Reshaping a nanobody against a betaproteobacterial ATP-binding protein

The nanobody in this study covered a largely helical surface of an ATP-binding protein from Betaproteobacteria, where a group of leucines lay among charged and polar side chains. All structures and binding outcomes described here were computed predictions, and none was measured in an experiment.

Target sequence: MHWRIFCECAQDRNVIFYYEGYFSQTIIAAVSDAVKMRTEQVGAANTTRRKLFSSFIEMTQNIIHYSVDAYVTQDNRQFNNEVRHGSICISTQAGRFYLHCANPVNAAVAHQLQQKLEHLRSLTIDDIKREYKRTLRSETPDDSKGAGLGLLTVARDASAPLEFEFTPIENSDHMLFYLKATI

Starting nanobody: QVQLVESGGGLVQAGGSLRLSCAASGATVSDLFVTWFRQAPGKEREFVAAVSSGSDGTTYLPSVKGRFTISRDNAKNTVYLQMSSLKPEDTAVYYCGGAGTLADFLGDKYNYWGQGTQVTVSS

Folding the sequences together gives this model.
Amino acid sequence: MHWRIFCECAQDRNVIFYYEGYFSQTIIAAVSDAVKMRTEQVGAANTTRRKLFSSFIEMTQNIIHYSVDAYVTQDNRQFNNEVRHGSICISTQAGRFYLHCANPVNAAVAHQLQQKLEHLRSLTIDDIKREYKRTLRSETPDDSKGAGLGLLTVARDASAPLEFEFTPIENSDHMLFYLKATI
Amino acid sequence: QVQLVESGGGLVQAGGSLRLSCAASGATVSDLFVTWFRQAPGKEREFVAAVSSGSDGTTYLPSVKGRFTISRDNAKNTVYLQMSSLKPEDTAVYYCGGAGTLADFLGDKYNYWGQGTQVTVSS
């Protein structure tokens, strides 16, 4: 039942990639190659592949930025040795691609993200495109283009408003953060 | 050069009202994403309310929703926080922060800060 039901659900949703574990820049690079290969194999158009790949990178960078579940690693290629736990699932149906990610966050971060994402949802696509261009013309340093520019980029490229959800984690003051982008 | 200056803090009895002001200079306040924060002694800074650049979009901390109202007066280049039904737990230093772009706001990066104004709610 358990394994069979999982396989049936993944087949029904045409899951082409799934990873759950700790994310690092090294892991994102390795997974990126697999995602590129899978999207080519399913015959996605070049424009869709670019948006999907860009959104994949930004959403996995958000896991590293926001996840409260951190582990110190021996890999010294990063500025800090921490890696962050989360998951990402890529699926396809009717010519569209769905990116689902999830990671734990503390309550303060959950509150912050919910309010920022609710605000983003209140904007039209024209507002989002205008603000994206305004950000590119900004004189802010490159390090100020982190999670905020990432979310804005995903929202600009998505074919529908970003979907999100926060659910309590049993026996914890943390929340599980879900984010979905449709490409 | 953009500057934000808070005012309107003070001592008020529980159940009372107070209006905080965040006056901007060096920038048009409608071009900023303005957010009110508060910080009580020994606690982390907490989001209270935000108003969108160029629109009427607002967002509130759940515990203040229905009691606090954020607004913008473009003629006075000022953002207000109208606080009512005040409780002792609202006691804090209140700060306004300004983000110049949506990307900065979404990333919780505020380029401009006021010095803060003390609000004390007595029981």

Residues are numbered sequentially along each chain, not by an antibody scheme. In the starting model, the binder's third complementarity-determining loop (CDR3) lay against the target's leucines and Lys116. CDR2 met target His119, CDR1 reached target Glu131 and Arg134, and the framework rested on target His111 and Gln115. Each candidate was made from and compared with the current lead, initially this nanobody.

The first candidate combined S52T in CDR2 with Y110D in CDR3 and ranked far worse. Binder Ser52 had hydrogen-bonded to target His119, and binder Tyr110 to target Lys116. An added methyl group or a much shorter side chain could have disrupted these bonds, but the candidate had no reliable pose, and neither replacement could be blamed alone.

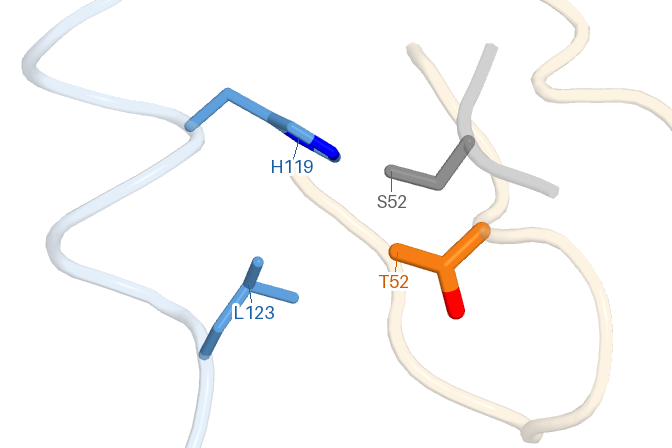
S52T beside target His119 and Leu123, with the old side chain in gray, the new one in orange and target residues in blue. These views use one predicted model apiece and draw its polar contacts as dashes; the text follows the consensus of the predictions, so the two can differ.

With A103P and D104N in CDR3, predicted affinity fell sharply. Binder Ala103 had nestled against target Thr135 and Leu149, while binder Asp104 only grazed the surface. No dependable complex emerged. Proline restricts the backbone and may have distorted the loop, although the lost charge could also have mattered.

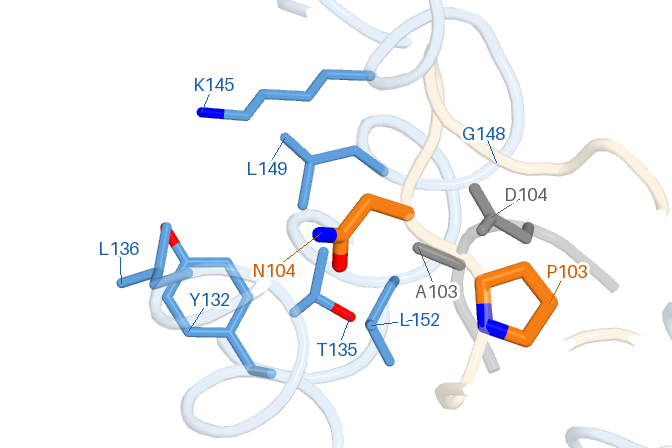
A103P and D104N laid onto the earlier pose, near target Thr135, Leu149 and Leu152.

T59N in CDR2 underperformed in silico. Binder Thr59 had lightly brushed target Gln115, Glu118 and His119, and the asparagine version could not be placed with confidence. Such faint contacts explained little, though threonine's branched shape may have supported the local backbone.

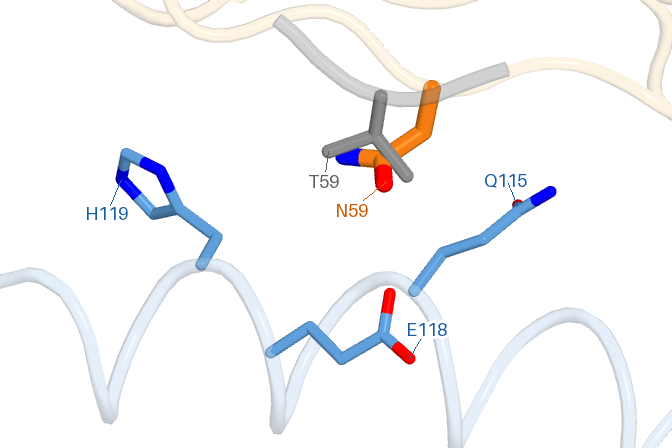
T59N near target Gln115, Glu118 and His119.

F105Y in CDR3 was predicted to strengthen binding and became the current lead. Like the phenylalanine, binder Tyr105 lay against target Lys116 and His119 and made a backbone hydrogen bond to that lysine, but it also hydrogen-bonded to the histidine. Further bonds appeared from the binder's Gly57 backbone to target His119 and from binder Thr59 to target Gln115. The hydroxyl apparently added a polar partner without sacrificing ring packing.

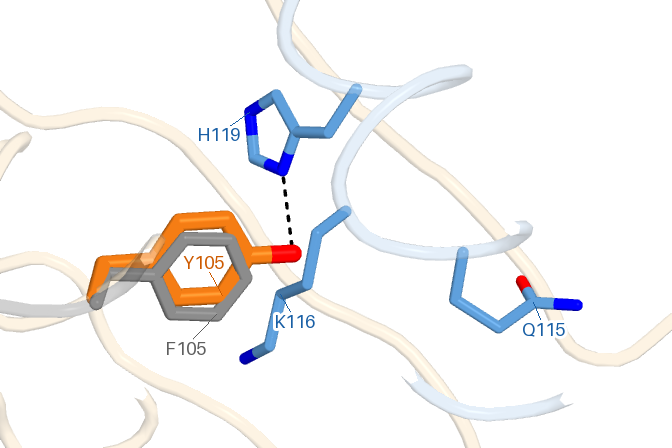
F105Y with target Gln115, Lys116 and His119.

G54R in CDR2 ranked far below the current lead. Binder Gly54 had skimmed target Arg130, whereas the arginine only skimmed target Asp127. Meanwhile, binder Ser52, Gly57 and Tyr105 all lost their hydrogen bonds to target His119. In this sequence background, the large side chain seemed to shift the interface without finding a firm partner.

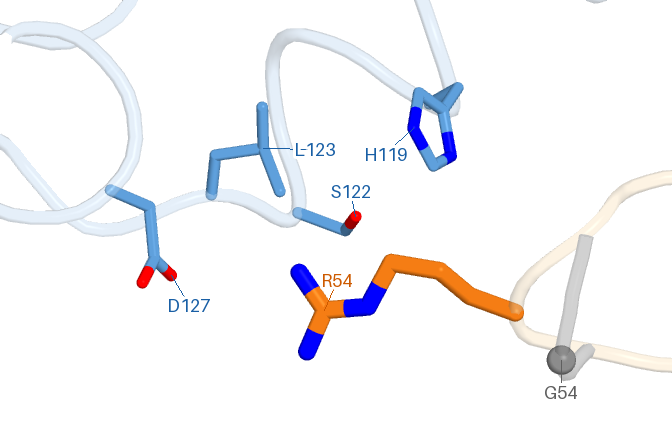
G54R near target His119, Leu123 and Asp127, with the old binder laid onto the new pose.

Pairing V51I in CDR2 with L102N in CDR3 gave much lower predicted affinity. Binder Val51 had hardly reached target His119, but binder Leu102 had fitted against target Leu123, Glu131 and Leu152. A polar amide would probably suit those leucines poorly, though the paired changes and an uncertain pose left the cause open.

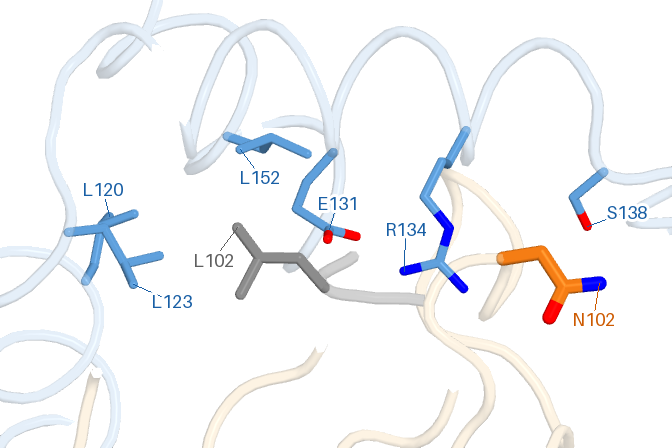
L102N laid onto the earlier pose, among target Leu120, Leu123, Glu131 and Leu152.

S53A in CDR2 outperformed the current lead in silico and was carried forward. Binder Ser53 had hydrogen-bonded to target Glu131 and Arg134, which the alanine scarcely touched. The contacts did not explain the gain. One possibility is that the serine's bonds had not repaid the cost of stripping water from its hydroxyl.

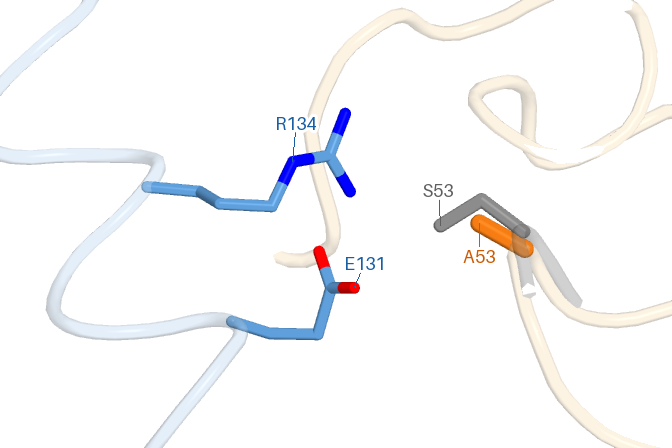
S53A beside target Glu131 and Arg134.

G54R returned alongside G100D in CDR3, and predicted affinity increased, so both were kept. Binder Gly54 had lacked a steady contact, but Arg54 now formed a salt bridge with target Glu131 and leaned on target Arg134, despite the like charges of that residue and target Arg130. Binder position 100 lost its backbone bond to target Arg134, and the aspartate found no lasting partner. Backbone bonds from binder Asp31 and Ser52 also disappeared, as did the bond from binder Thr59. The arginine's value apparently depended on context, which now included binder Ala53 and Asp100.

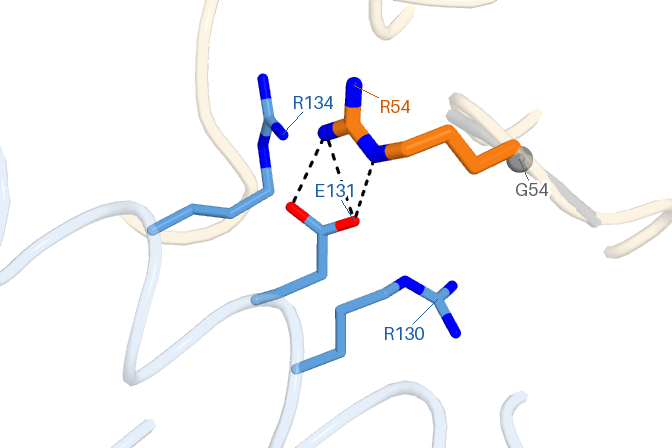
G54R with target Arg130, Glu131 and Arg134.

S52W with A53E, both in CDR2, was predicted to weaken binding greatly. Binder Ser52 had hydrogen-bonded to target His119, and binder Ala53 had sat at the fringe of target Arg130 and Glu131. No trustworthy pose resulted. Tryptophan may have been too bulky, and glutamate may have been repelled by target Glu131.

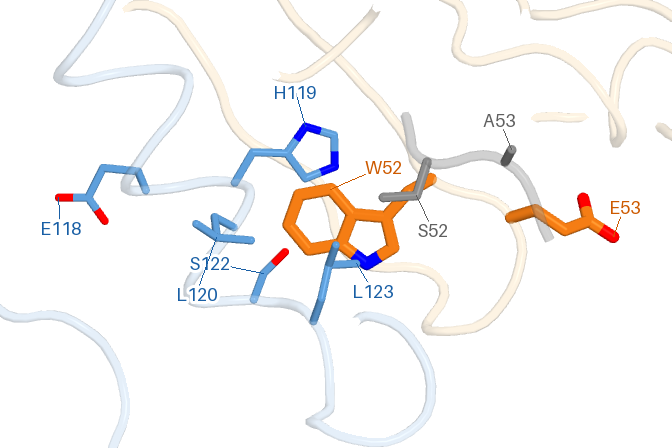
S52W and A53E laid onto the earlier pose, near target His119, Ser122 and Leu123.

The CDR3 replacement L102M ranked far worse. Methionine kept the leucine's contacts with target Leu123, Glu131 and Leu152 and added target Leu120, while binder Arg54 no longer sat close to target Arg130. Nothing in these contacts accounted for the drop. Branched leucine may simply have fitted better than a longer, more flexible chain.

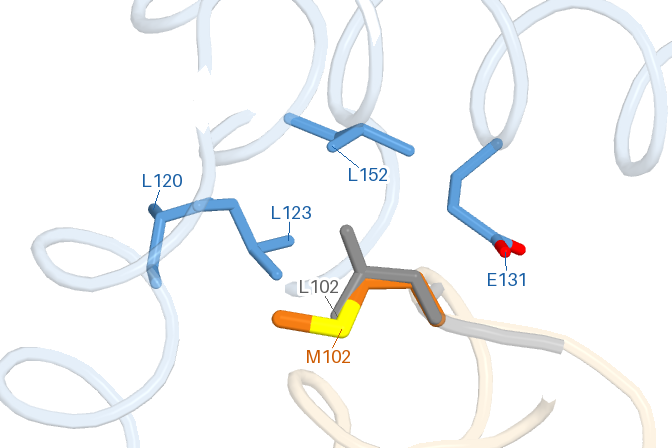
L102M among target Leu120, Leu123, Glu131 and Leu152.

A candidate carrying S30D and V34I in CDR1 had higher predicted affinity and became the current lead. Neither position touched the target steadily, before or after. Elsewhere, binder Asp108 gained packing against target Lys116, and binder Ser52 lost its hydrogen bond to target His119. The benefit was presumably indirect, perhaps through loop shape or overall charge, and could not be assigned to either replacement.

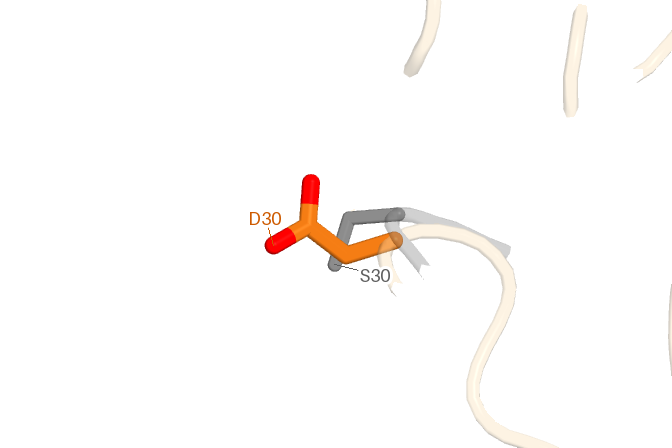
S30D, with no target residue close enough to be drawn.

D104Y and Y105I in CDR3 underperformed in silico by a wide margin. Binder Asp104 had held no steady contact, whereas binder Tyr105 had both packed against and hydrogen-bonded to target Lys116 and His119. Isoleucine offers neither ring nor hydroxyl, making it the likelier cause, but it was not tested alone and the pose was unreliable.

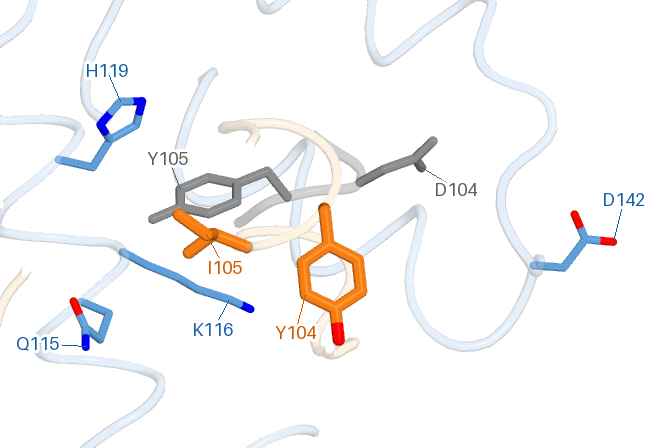
Y105I and D104Y with target Gln115, Lys116, His119 and Asp142.

After S55T in CDR2, predicted affinity decreased. Binder Ser55 had made glancing contact with target Leu123, Asp127 and Arg130, and the threonine pressed against that aspartate. Binder Ser52 regained its bond to target His119, and binder Arg54 lay farther from target Arg130. These changes did not clearly explain the loss, though a methyl group beside a carboxylate may have been unfavorable.

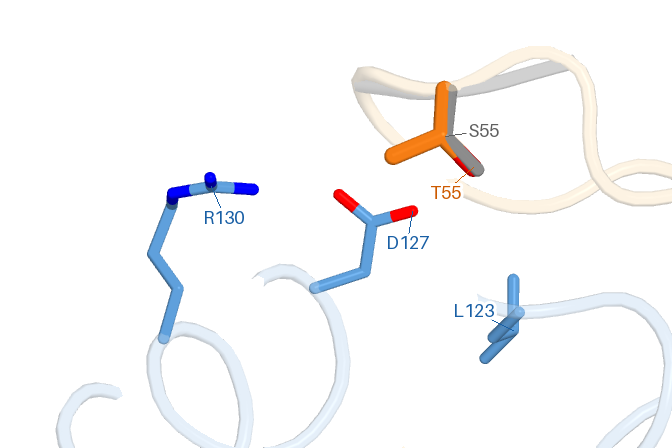
S55T near target Leu123, Asp127 and Arg130.

Together, G57L in CDR2 and L102K in CDR3 were predicted to weaken binding severely. Binder Gly57 had made a backbone hydrogen bond to target His119, and binder Leu102 had rested against target Leu123, Glu131 and Leu152. The candidate could not be positioned reliably. A side chain at position 57 may have crowded the histidine, and a charged lysine would probably be costly to bury among leucines, but the two effects could not be separated.

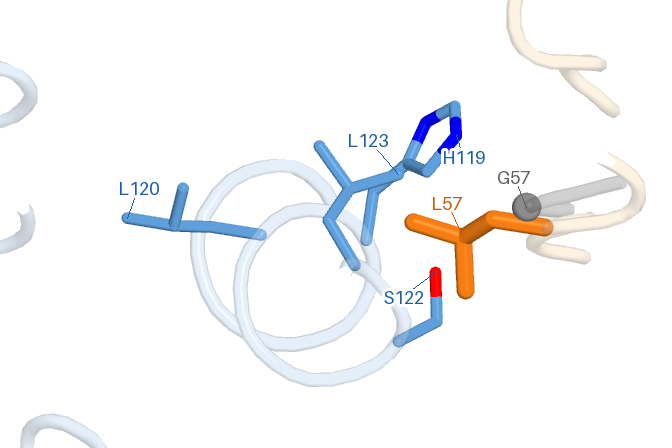
G57L laid onto the earlier pose, near target His119, Leu120, Ser122 and Leu123.

R54S in CDR2 with Y110F in CDR3 ranked much worse. Serine gave up the salt bridge to target Glu131 and the packing against target Arg134, while phenylalanine lacked the hydroxyl for bonding to target Lys116. Binder Gly57 and Tyr105 also lost their backbone bonds, and binder Asp108 its packing on that lysine. A new backbone bond from binder Asp100 to target Arg134 evidently did not compensate. Either replacement, or both, could have driven the decline.

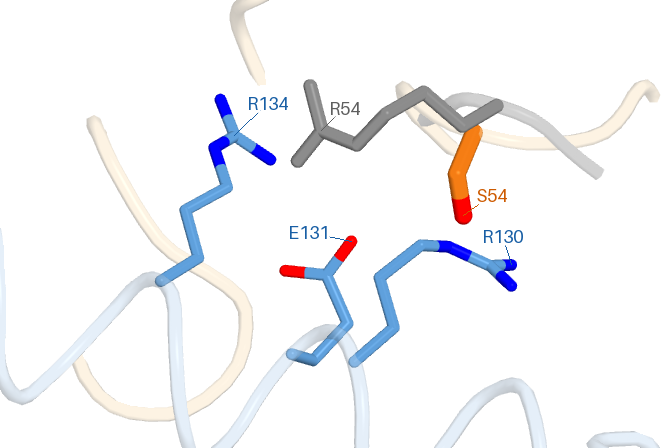
R54S beside target Arg130, Glu131 and Arg134.

The best design overall carried S30D, V34I, S53A, G54R, G100D and F105Y. It ranked far better than the starting nanobody, and its interface was predicted with confidence.

Final nanobody: QVQLVESGGGLVQAGGSLRLSCAASGATVDDLFITWFRQAPGKEREFVAAVSARSDGTTYLPSVKGRFTISRDNAKNTVYLQMSSLKPEDTAVYYCGGADTLADYLGDKYNYWGQGTQVTVSS

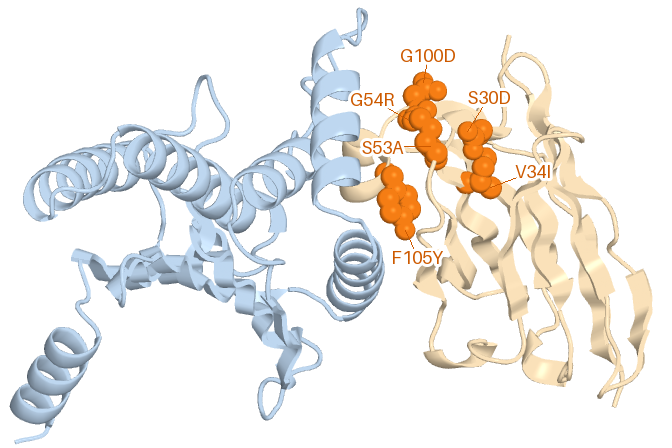
The whole final complex, with the target in pale blue, the binder in pale orange and the side chains that differ from the start as orange spheres.

Against this target, the predictions favored a nonpolar CDR3 core bordered by polar contacts. Binder Leu102, Ala103 and Leu106 covered the target's leucines, and position 102 appeared to need leucine's shape, since even methionine fared badly. Tyrosine was preferred at binder position 105, offering target His119 both a ring and a hydroxyl, while binder Gly57 and Thr59 met the same histidine. Target Lys116 was held by the carboxylate of binder Asp108 and a hydrogen bond from binder Tyr110, and the rings of binder Phe33 and Phe47 lay against target Glu131 and Gln115, respectively. Arginine at binder position 54 paired with target Glu131, but was favored only with binder Ala53 and Asp100 present.

The predictions disfavored threonine at binder position 55 and asparagine at 59. On the weaker evidence of paired replacements, they also argued against larger side chains at 52 and 57, glutamate at 53, a polar or charged residue at 102, proline at 103, and giving up the tyrosine at 105 or 110.